The site on this target asks a binder to cover nonpolar side chains on a set of strands while also accommodating the acids and amides around them, which are costly to take out of water without a partner. The target is the capsular polysaccharide assembling protein CapF C-terminal domain-containing protein from Candidatus Magasanikbacteria, and the binder is a 71-residue helical minibinder. All structures and changes in binding here come from computation, not measurement.

Target sequence: MDQEPIVHIPKEEEPTNAHANHFLQIFLFVDDASKTGRVLSTAKIGEVYMSRLTIEPGIVTGNLYSKETNIMFFVERGSVIAEFEHIETKVRKHIEMKPGKNAVHVFPYVARAIKNVGHNEAVLIFFSNRRLRSGDDFEYLLV

Starting binder: MTKEEQIEELIRRFEALSEEAREYQELKEAVEAGELSEEAKEERKIAINQHLIFVSFQQFLIEEKIKKILQ

Here is the predicted structure of the unmutated complex.
């Protein structure tokens, strides 16, 4: 069951200049369900990419670092254990993340891995300066 | 636009974000002092904090742009 069907995925569209009229802006989220047990949905909002990540119970995601991408993220629902390690200095930290309790800024060259240790789906929100899963993600095994 | 004009514009955007952050902090204080249930207060404060995280990330990006111009 590793082969996904051919799916037409809408292209990411730039917002129109409708905000010049102070009415509304519409942002389209594009889904990436290519990895088992997690779905990443991303929209570009101005110069920031906002991503919503769902993680099924027991699933580990990440084990990645970036060379140019900065990420801030927090938990919207559920709880996760997050592991971090700077790939050069080897400074390492783990934290439990829950809604309303903490958020993190992950800098370039800091590897991250996130595990849903709960019994329900976890939801995380990311802000980044580049689209996640678009070429600045490098493997680094933490978990 | 000159480097000086670019930096002045970035500083104006940064300061506007700082004012927005102060307004959201004041809103969070008002929610805590208000008459909502404790559960509703917590939900509102979480939403406010999430917006503040977005504001903070935008300010970080502005700082990075200023640093690049000054290199």
């Amino acid at each position: 069951m590793d082969q996904e069907p051919i799916v037409h995925i809408p292209k990411e569209e730039e917002p129109t200049n409708a905000h010049a009229n102070h009415f509304l802006q519409i942002f389209l989220f594009v889904d990436d369900a290519s990895k088992t047990g997690r779905v990443l949905s991303t929209a570009k909002i101005g110069e920031v990419y906002m991503s919503r990540l769902t993680i099924e119970p027991g699933i580990v995601t990440g084990n990645l670092y970036s060379k140019e991408t900065n990420i801030m993220f927090f938990v919207e629902r559920g709880s996760v254990i997050a592991e971090f390690e700077h790939i050069e200095t080897k400074v390492r930290k783990h934290i439990e993340m829950k809604p309303g309790k903490n958020a993190v800024h992950v800098f370039p060259y800091v590897a991250r891995a996130i595990k849903n240790v709960g019994h329900n789906e976890a939801v995380l929100i990311f802000f980044s300066n580049r689209r996640l899963r678009s070429g600045d993600d490098f493997e680094y095994l933490l978990v | 636009m000159t480097k000086e004009e670019q930096i002045e514009e970035l500083i104006r955007r940064f300061e506007a974000l700082s004012e927005e952050a102060r307004e959201y902090q004041e809103l969070k204080e008002a929610v805590e002092a208000g008459e909502l249930s404790e559960e509703a207060k917590e939900e509102r404060k979480i939403a406010i904090n999430q917006h503040l995280i977005f504001v903070s990330f935008q300010q970080f990006l502005i700082e990075e742009k200023i640093k690049k111009i000054l290199q």

The binder lays its second helix across the target's Val48, Met72, Phe74 and Phe127. Its Arg13, on the first helix, and Lys65 form salt bridges with the target's Glu47. Every edit is to the binder, and each trial is compared with the parent, the best design up to that point.

Trial 1 combines Ile53Leu, Phe60Leu and Leu61Phe. In the parent, Ile53 rests on the target's Met72, Phe74, Ala103 and Phe127, Phe60 on its Asn70 and His105, and Leu61 on its Asn129. In silico, these edits should sharply lower affinity. The variant has no reliable placement on the target. All the new side chains are hydrophobic, so shape may matter here as well as greasiness.

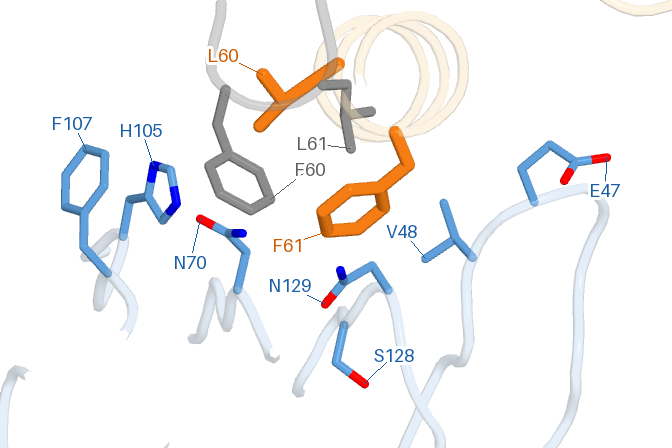
Leu61Phe and Phe60Leu near the target's Asn70, His105 and Asn129, with old side chains gray, new ones orange and target residues blue. Dashes in these pictures mark polar contacts in a single prediction; some don't hold up in repeat predictions, and the text doesn't count them.

Trial 2 makes Gln50Ser and Gln58Arg. Gln50 lies against the target's Phe74 and hydrogen-bonds to its Glu76, while Gln58 only grazes its Val48. With these edits, the modelled complex seems more tightly bound. Ser50 keeps Phe74 but loses the hydrogen bond, and Arg58 stays marginal. Elsewhere, the binder's Ile46 gains the target's Pro99 and its Ser56 gains Met72, while the Arg13 salt bridge and the contact of Leu61 with Asn129 disappear. A smaller residue at 50 may let the helix settle differently, though neither edit is tested alone. Both are carried forward.

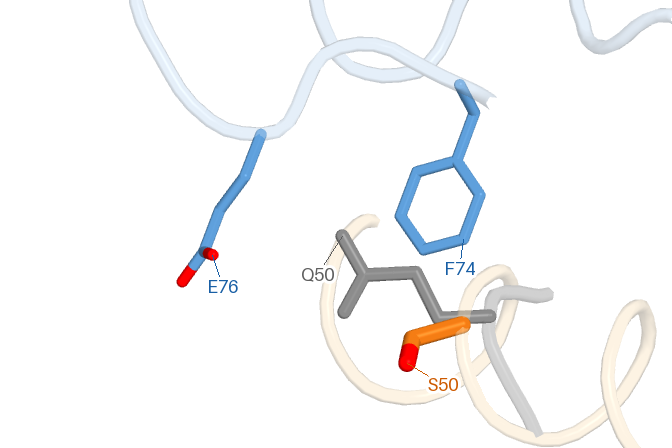
Gln50Ser beside the target's Phe74 and Glu76.

Trial 3 brings Ser50Arg, Leu61Ser and Lys65Tyr. Ser50 touches the target's Phe74, Leu61 now leans on its Glu47, and Lys65 pairs with that same acid. Predicted binding by this variant trails far behind the parent's, and no dependable complex emerges. Losing both the charge and the nonpolar cover next to Glu47 could be responsible, as could crowding by arginine at 50.

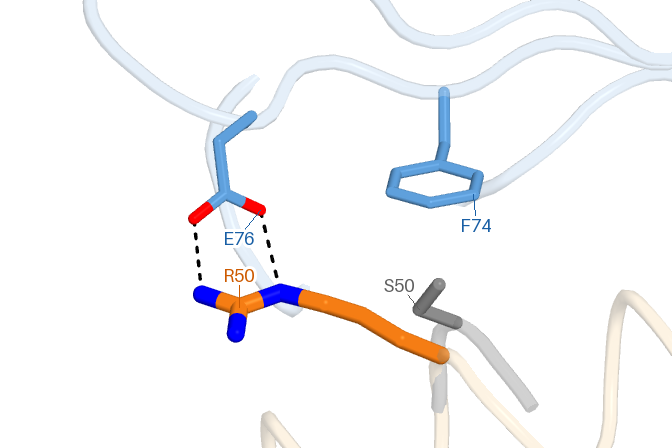
Ser50Arg beside the target's Phe74 and Glu76.

Trial 4 pairs Asn49Thr with Ile53Arg. Asn49 brushes the target's Gly100, and Ile53 sits among its Met72, Phe74, Ala103 and Phe127. Predicted affinity drops steeply. Thr49 makes no lasting contact, and Arg53 keeps only Phe74 and Ala103. The binder's Ser56 also loses Met72, and its Phe57 loses Asn129. A long, charged side chain on this nonpolar patch is the likelier culprit.

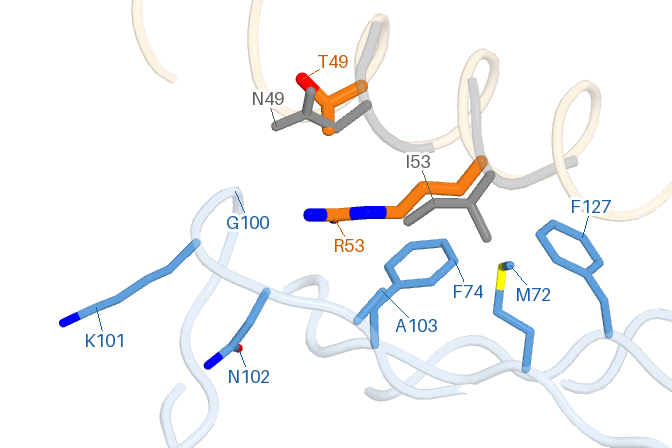
Ile53Arg and Asn49Thr near the target's Met72, Phe74, Gly100 and Phe127.

Trial 5 makes Ser56Met and Phe57Ser. Ser56 touches the target's Met72, and Phe57 reaches its Val48, Asn70, Met72, Phe127, Ser128 and Asn129. In silico, the pair should weaken binding greatly. The variant finds no convincing position. Serine probably leaves empty the space that the ring fills, although added bulk at 56 may also interfere.

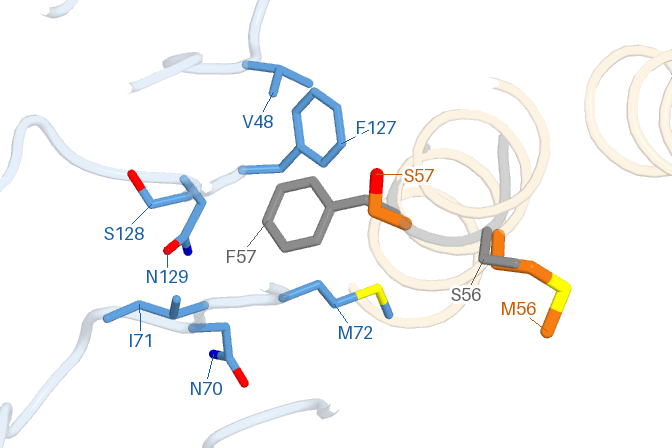
Phe57Ser and Ser56Met laid onto the parent's pose, near the target's Val48, Met72 and Phe127.

Trial 6 combines Asn49Gly, Ile53Thr and Phe54Tyr. Asn49 is at the margin by the target's Gly100, Ile53 covers the patch around its Phe74, and Phe54 lies on its Val48 and Phe127. With these edits, the predicted complex seems more tightly bound. Gly49 has no stable contact, Thr53 keeps Phe74 and Phe127 but gives up Met72 and Ala103, and Tyr54 retains the old ring's partners. The binder's Phe57 leaves Asn70. Threonine preserves isoleucine's branching and tyrosine the aromatic ring, which may be why they fit, but the contacts do not explain the gain. All three pass into the new parent.

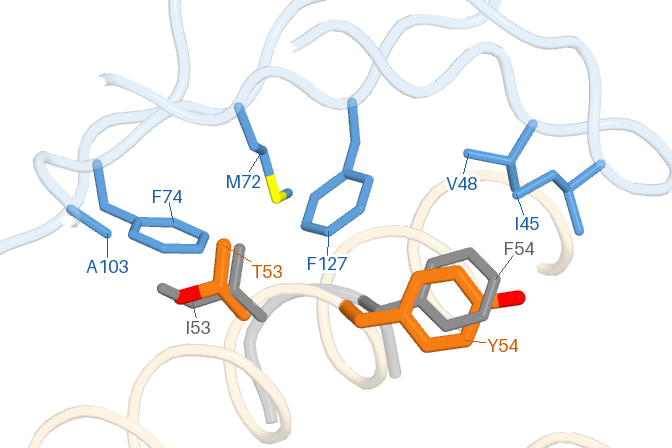
Ile53Thr and Phe54Tyr near the target's Val48, Phe74 and Phe127.

Trial 7 tests Phe60His alone, at the ring that lies against the target's Asn70 and His105. Computed binding falls far short of the parent's. His60 keeps both partners and adds a hydrogen bond to Asn70, and the binder's Phe57 regains Asn70 too. The smaller, more polar ring may cost more to pull out of water than the new bond repays.

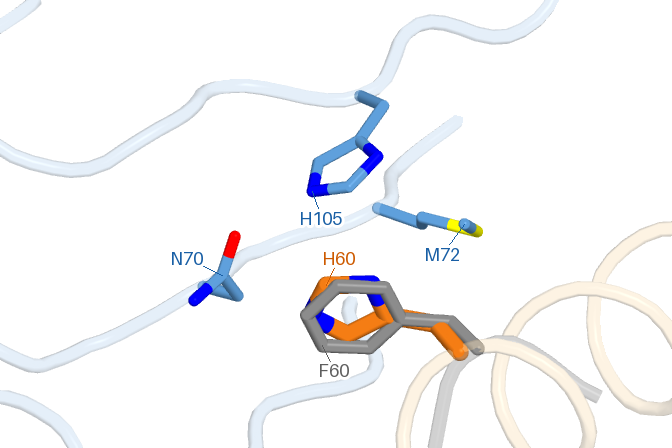
Phe60His beside the target's Asn70, Met72 and His105.

Trial 8 makes Phe60Ala and Leu61Phe, replacing the residue on the target's Asn70 and His105 and its neighbour on Glu47. Predicted affinity goes down a long way, leaving no trustworthy pose. A ring at 61 points in a different direction from the helix, so it probably cannot replace one removed from 60.

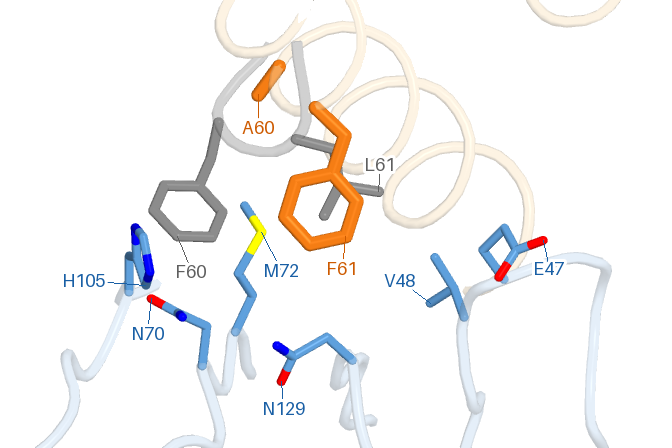
Leu61Phe and Phe60Ala near the target's Glu47, Asn70 and His105.

Trial 9 is the single edit Phe57Arg. The old ring contacts the target's Val48, Met72, Phe127, Ser128 and Asn129. In silico, Phe57Arg should lower affinity severely. The binder can no longer be placed with confidence. Arginine is large, but it brings a charge into largely nonpolar surroundings, which suggests that size alone does not satisfy this position.

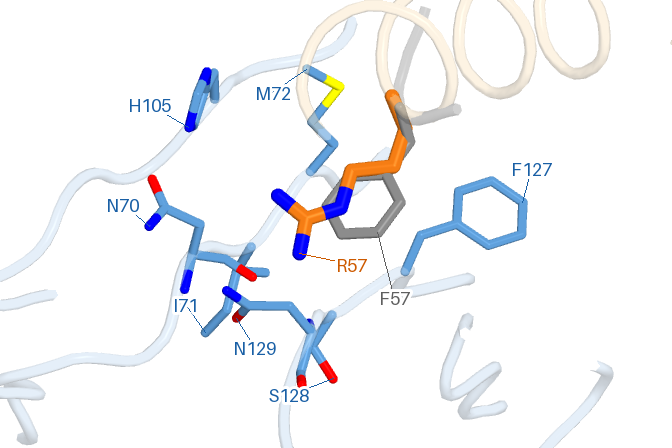
Phe57Arg laid onto the parent's pose, near the target's Asn70, Met72 and Phe127.

Trial 10 combines Ser50Ile, Phe57His and Lys65Gln. These residues meet the target's Phe74, the hollow by its Met72 and Phe127, and its Glu47, respectively. With these edits, the modelled complex seems far more loosely bound, and its geometry is uncertain. Histidine may be too polar for the hollow, but the lost salt bridge and the bulkier residue at 50 could share the blame.

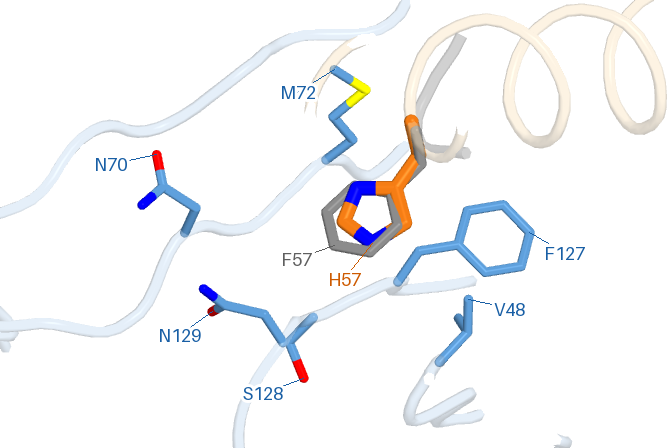
Phe57His laid onto the parent's pose, near the target's Val48, Met72 and Phe127.

Trial 11 pairs Ile46Trp with Arg58Ile. Ile46 rests on the target's loop residues Pro99 and Gly100, and Arg58 hardly reaches its Val48. Predicted binding lags far behind the parent's, with no settled pose. Tryptophan may be too bulky against the loop, though the change at 58 cannot be ruled out.

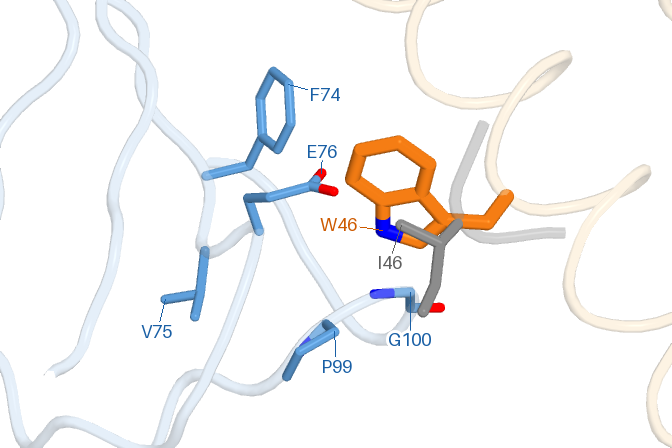
Ile46Trp near the target's Phe74, Glu76, Pro99 and Gly100.

Trial 12 makes Ile46Tyr alone, at the same contact with the target's Pro99 and Gly100. Predicted affinity goes down sharply. Tyr46 keeps the loop, extends to Phe74 and Glu76, and hydrogen-bonds to Glu76, so the contacts by themselves do not account for the loss. Together with the tryptophan variant, it suggests that a large ring fits poorly here.

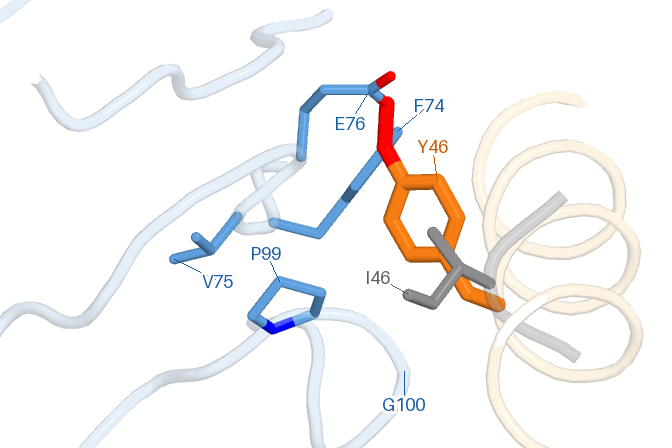
Ile46Tyr near the target's Phe74, Glu76, Pro99 and Gly100.

Trial 13 combines Ser56Ala, Phe60Leu and Leu61Phe. The old residues touch the target's Met72, its Asn70 and His105, and its Glu47, in that order. In silico, the combination should cut affinity heavily. No credible arrangement is found. The exchange at 60 and 61 also appears in trial 1, which makes it a stronger suspect than the small change at 56.

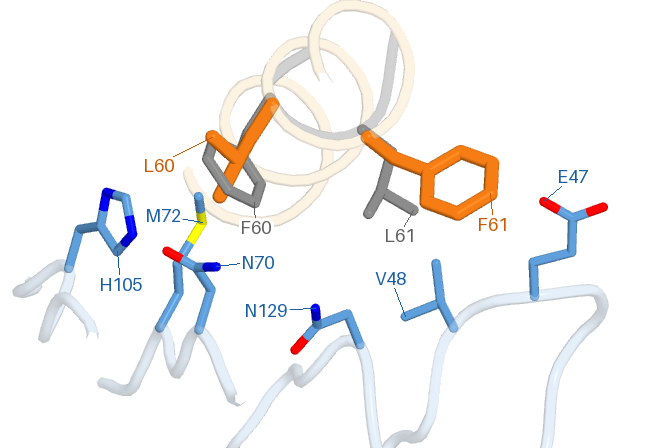
Leu61Phe and Phe60Leu near the target's Glu47, Asn70 and His105.

Trial 14 makes Ser56Asn and Phe57Gln, where the serine meets the target's Met72 and the ring lies among its Val48, Met72 and Phe127. With these edits, the computed complex seems much looser and has no well-defined pose. Amides are probably poor substitutes against side chains that offer them so little hydrogen bonding.

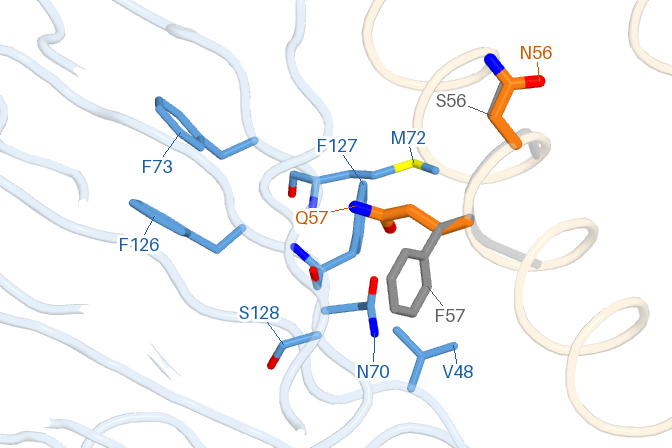
Phe57Gln and Ser56Asn laid onto the parent's pose, near the target's Val48, Met72 and Phe127.

Trial 15 brings Ser56Ala, Arg58Val and Phe60Gln. Ser56 touches the target's Met72, Arg58 skims its Val48, and Phe60 covers its Asn70 and His105. Predicted binding is far weaker than the parent's, and the variant's position is unresolved. Loss of the broad nonpolar face at 60 would agree with the other substitutions there, although this trial does not isolate it.

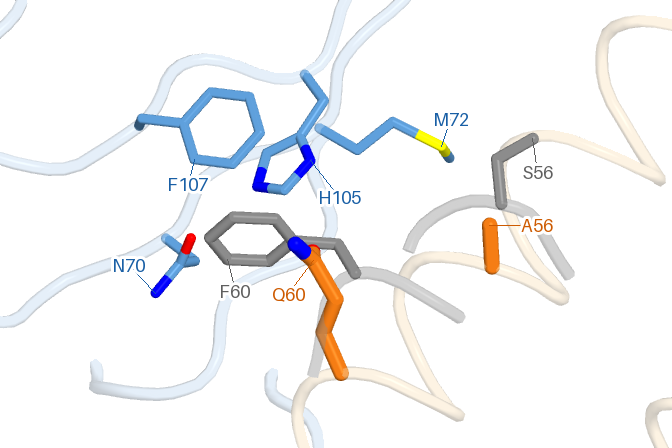
Phe60Gln and Ser56Ala near the target's Asn70, Met72 and His105.

Trial 16 pairs Glu42Ala with Leu61Met. Glu42 makes only glancing contact with the target's Pro99, and Leu61 leans on its Glu47. Predicted affinity goes down, though less drastically than in the other losses so far. Ala42 has no persistent contact, Met61 keeps Glu47, and the binder's Phe57 picks up the target's Ile71. Methionine's greater flexibility might carry a cost, but the contacts offer no clear cause.

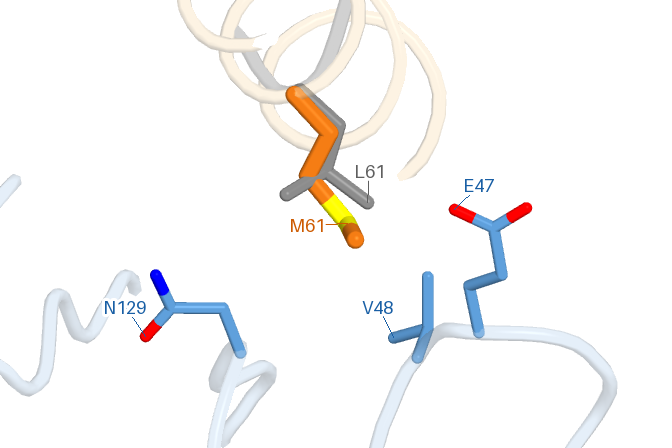
Leu61Met near the target's Glu47, Val48 and Asn129.

Trial 17 makes Ser50Ala and Thr53Ala. Both old residues touch the target's Phe74, and Thr53 also reaches its Phe127. In silico, these edits should lower affinity substantially. Both alanines keep Phe74, but Ala53 loses Phe127. The binder's Ser56 loses Met72, its Leu61 loses Glu47, and its Phe57 trades Asn129 for Asn70. Such scattered changes suggest that the helix shifts when these side chains are trimmed.

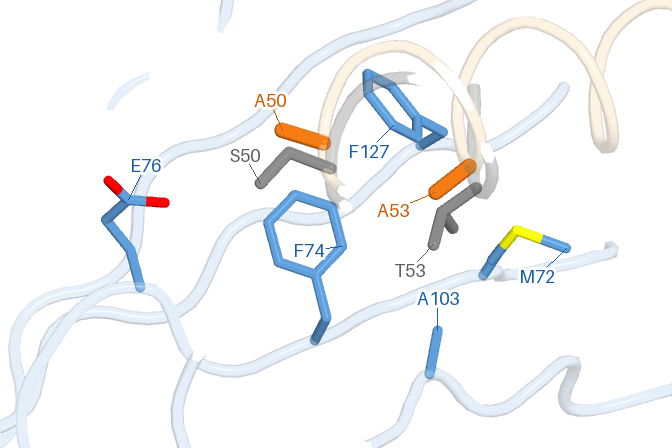
Thr53Ala and Ser50Ala near the target's Phe74, Glu76 and Phe127.

Trial 18 tests Ser50Asn alone, where the serine touches the target's Phe74. With Ser50Asn, the modelled complex seems more tightly bound. Asn50 keeps Phe74 and adds a hydrogen bond to Glu76. The starting glutamine makes that bond too, so the advantage may lie in reaching the acid with a shorter, less flexible side chain. The edit is carried forward.

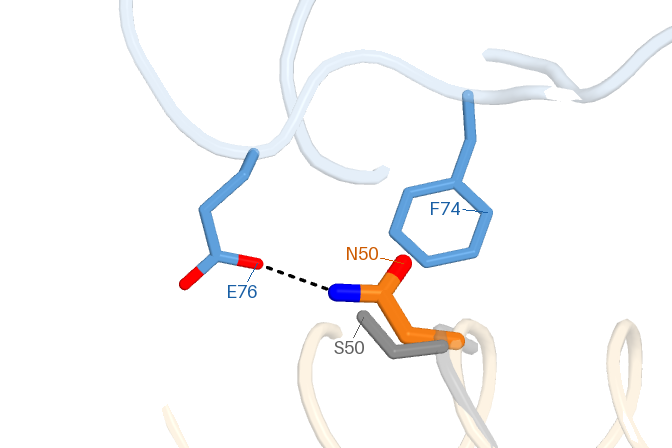
Ser50Asn beside the target's Phe74 and Glu76.

Trial 19 pairs Phe57Ser with Lys65Arg. Phe57 occupies the hollow by the target's Val48, Met72 and Phe127, and Lys65 forms the salt bridge with its Glu47. Predicted binding trails the parent's by a wide margin, and no reliable complex forms. Since arginine preserves the charge, the missing ring is the more probable cause.

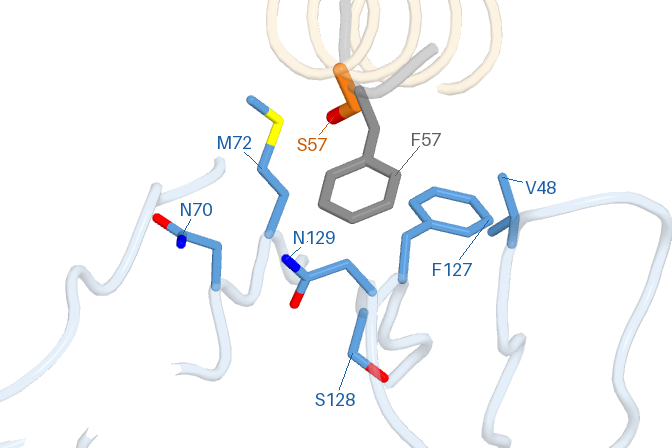
Phe57Ser laid onto the parent's pose, near the target's Val48, Met72 and Phe127.

The best design is the one from trial 18, which differs from the start by Asn49Gly, Gln50Asn, Ile53Thr, Phe54Tyr and Gln58Arg. Its interface is modelled with confidence, and it is predicted to bind far better than the starting binder.

Final binder: MTKEEQIEELIRRFEALSEEAREYQELKEAVEAGELSEEAKEERKIAIGNHLTYVSFRQFLIEEKIKKILQ

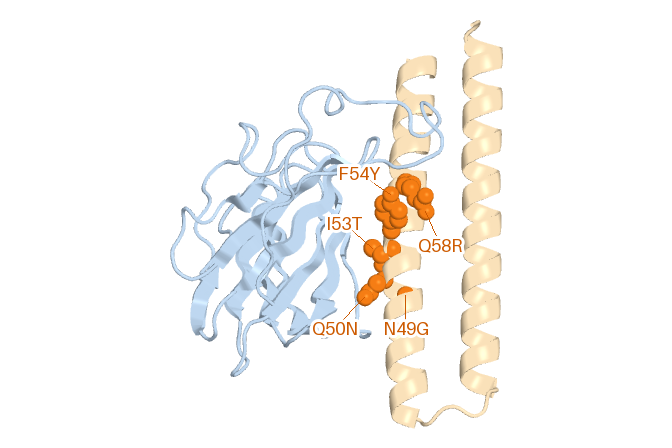
The final complex, with the target pale blue, the binder pale orange and side chains that differ from the start as orange spheres.

For this target, the predictions favor a helix with phenylalanine at binder position 57, against the target's Val48, Met72 and Phe127, and another at 60, against its Asn70 and His105. Every variant that replaces either ring fares far worse, including single edits at each. Around these, they favor a compact aliphatic residue at 46 for the Pro99 loop, asparagine at 50 for Phe74 and Glu76, a small branched residue such as threonine at 53, and an aromatic ring at 54. Ser56 by Met72, and Leu61 and Lys65 by Glu47, are worth keeping, though they are only ever changed alongside other residues.

The predictions argue against large rings at 46, arginine at 53 or 57, polar replacements for either phenylalanine, and trimming both 50 and 53 to alanine. An added hydrogen bond accompanies a predicted gain when it comes from a modest side chain at 50, but it does not rescue histidine at 60 or tyrosine at 46.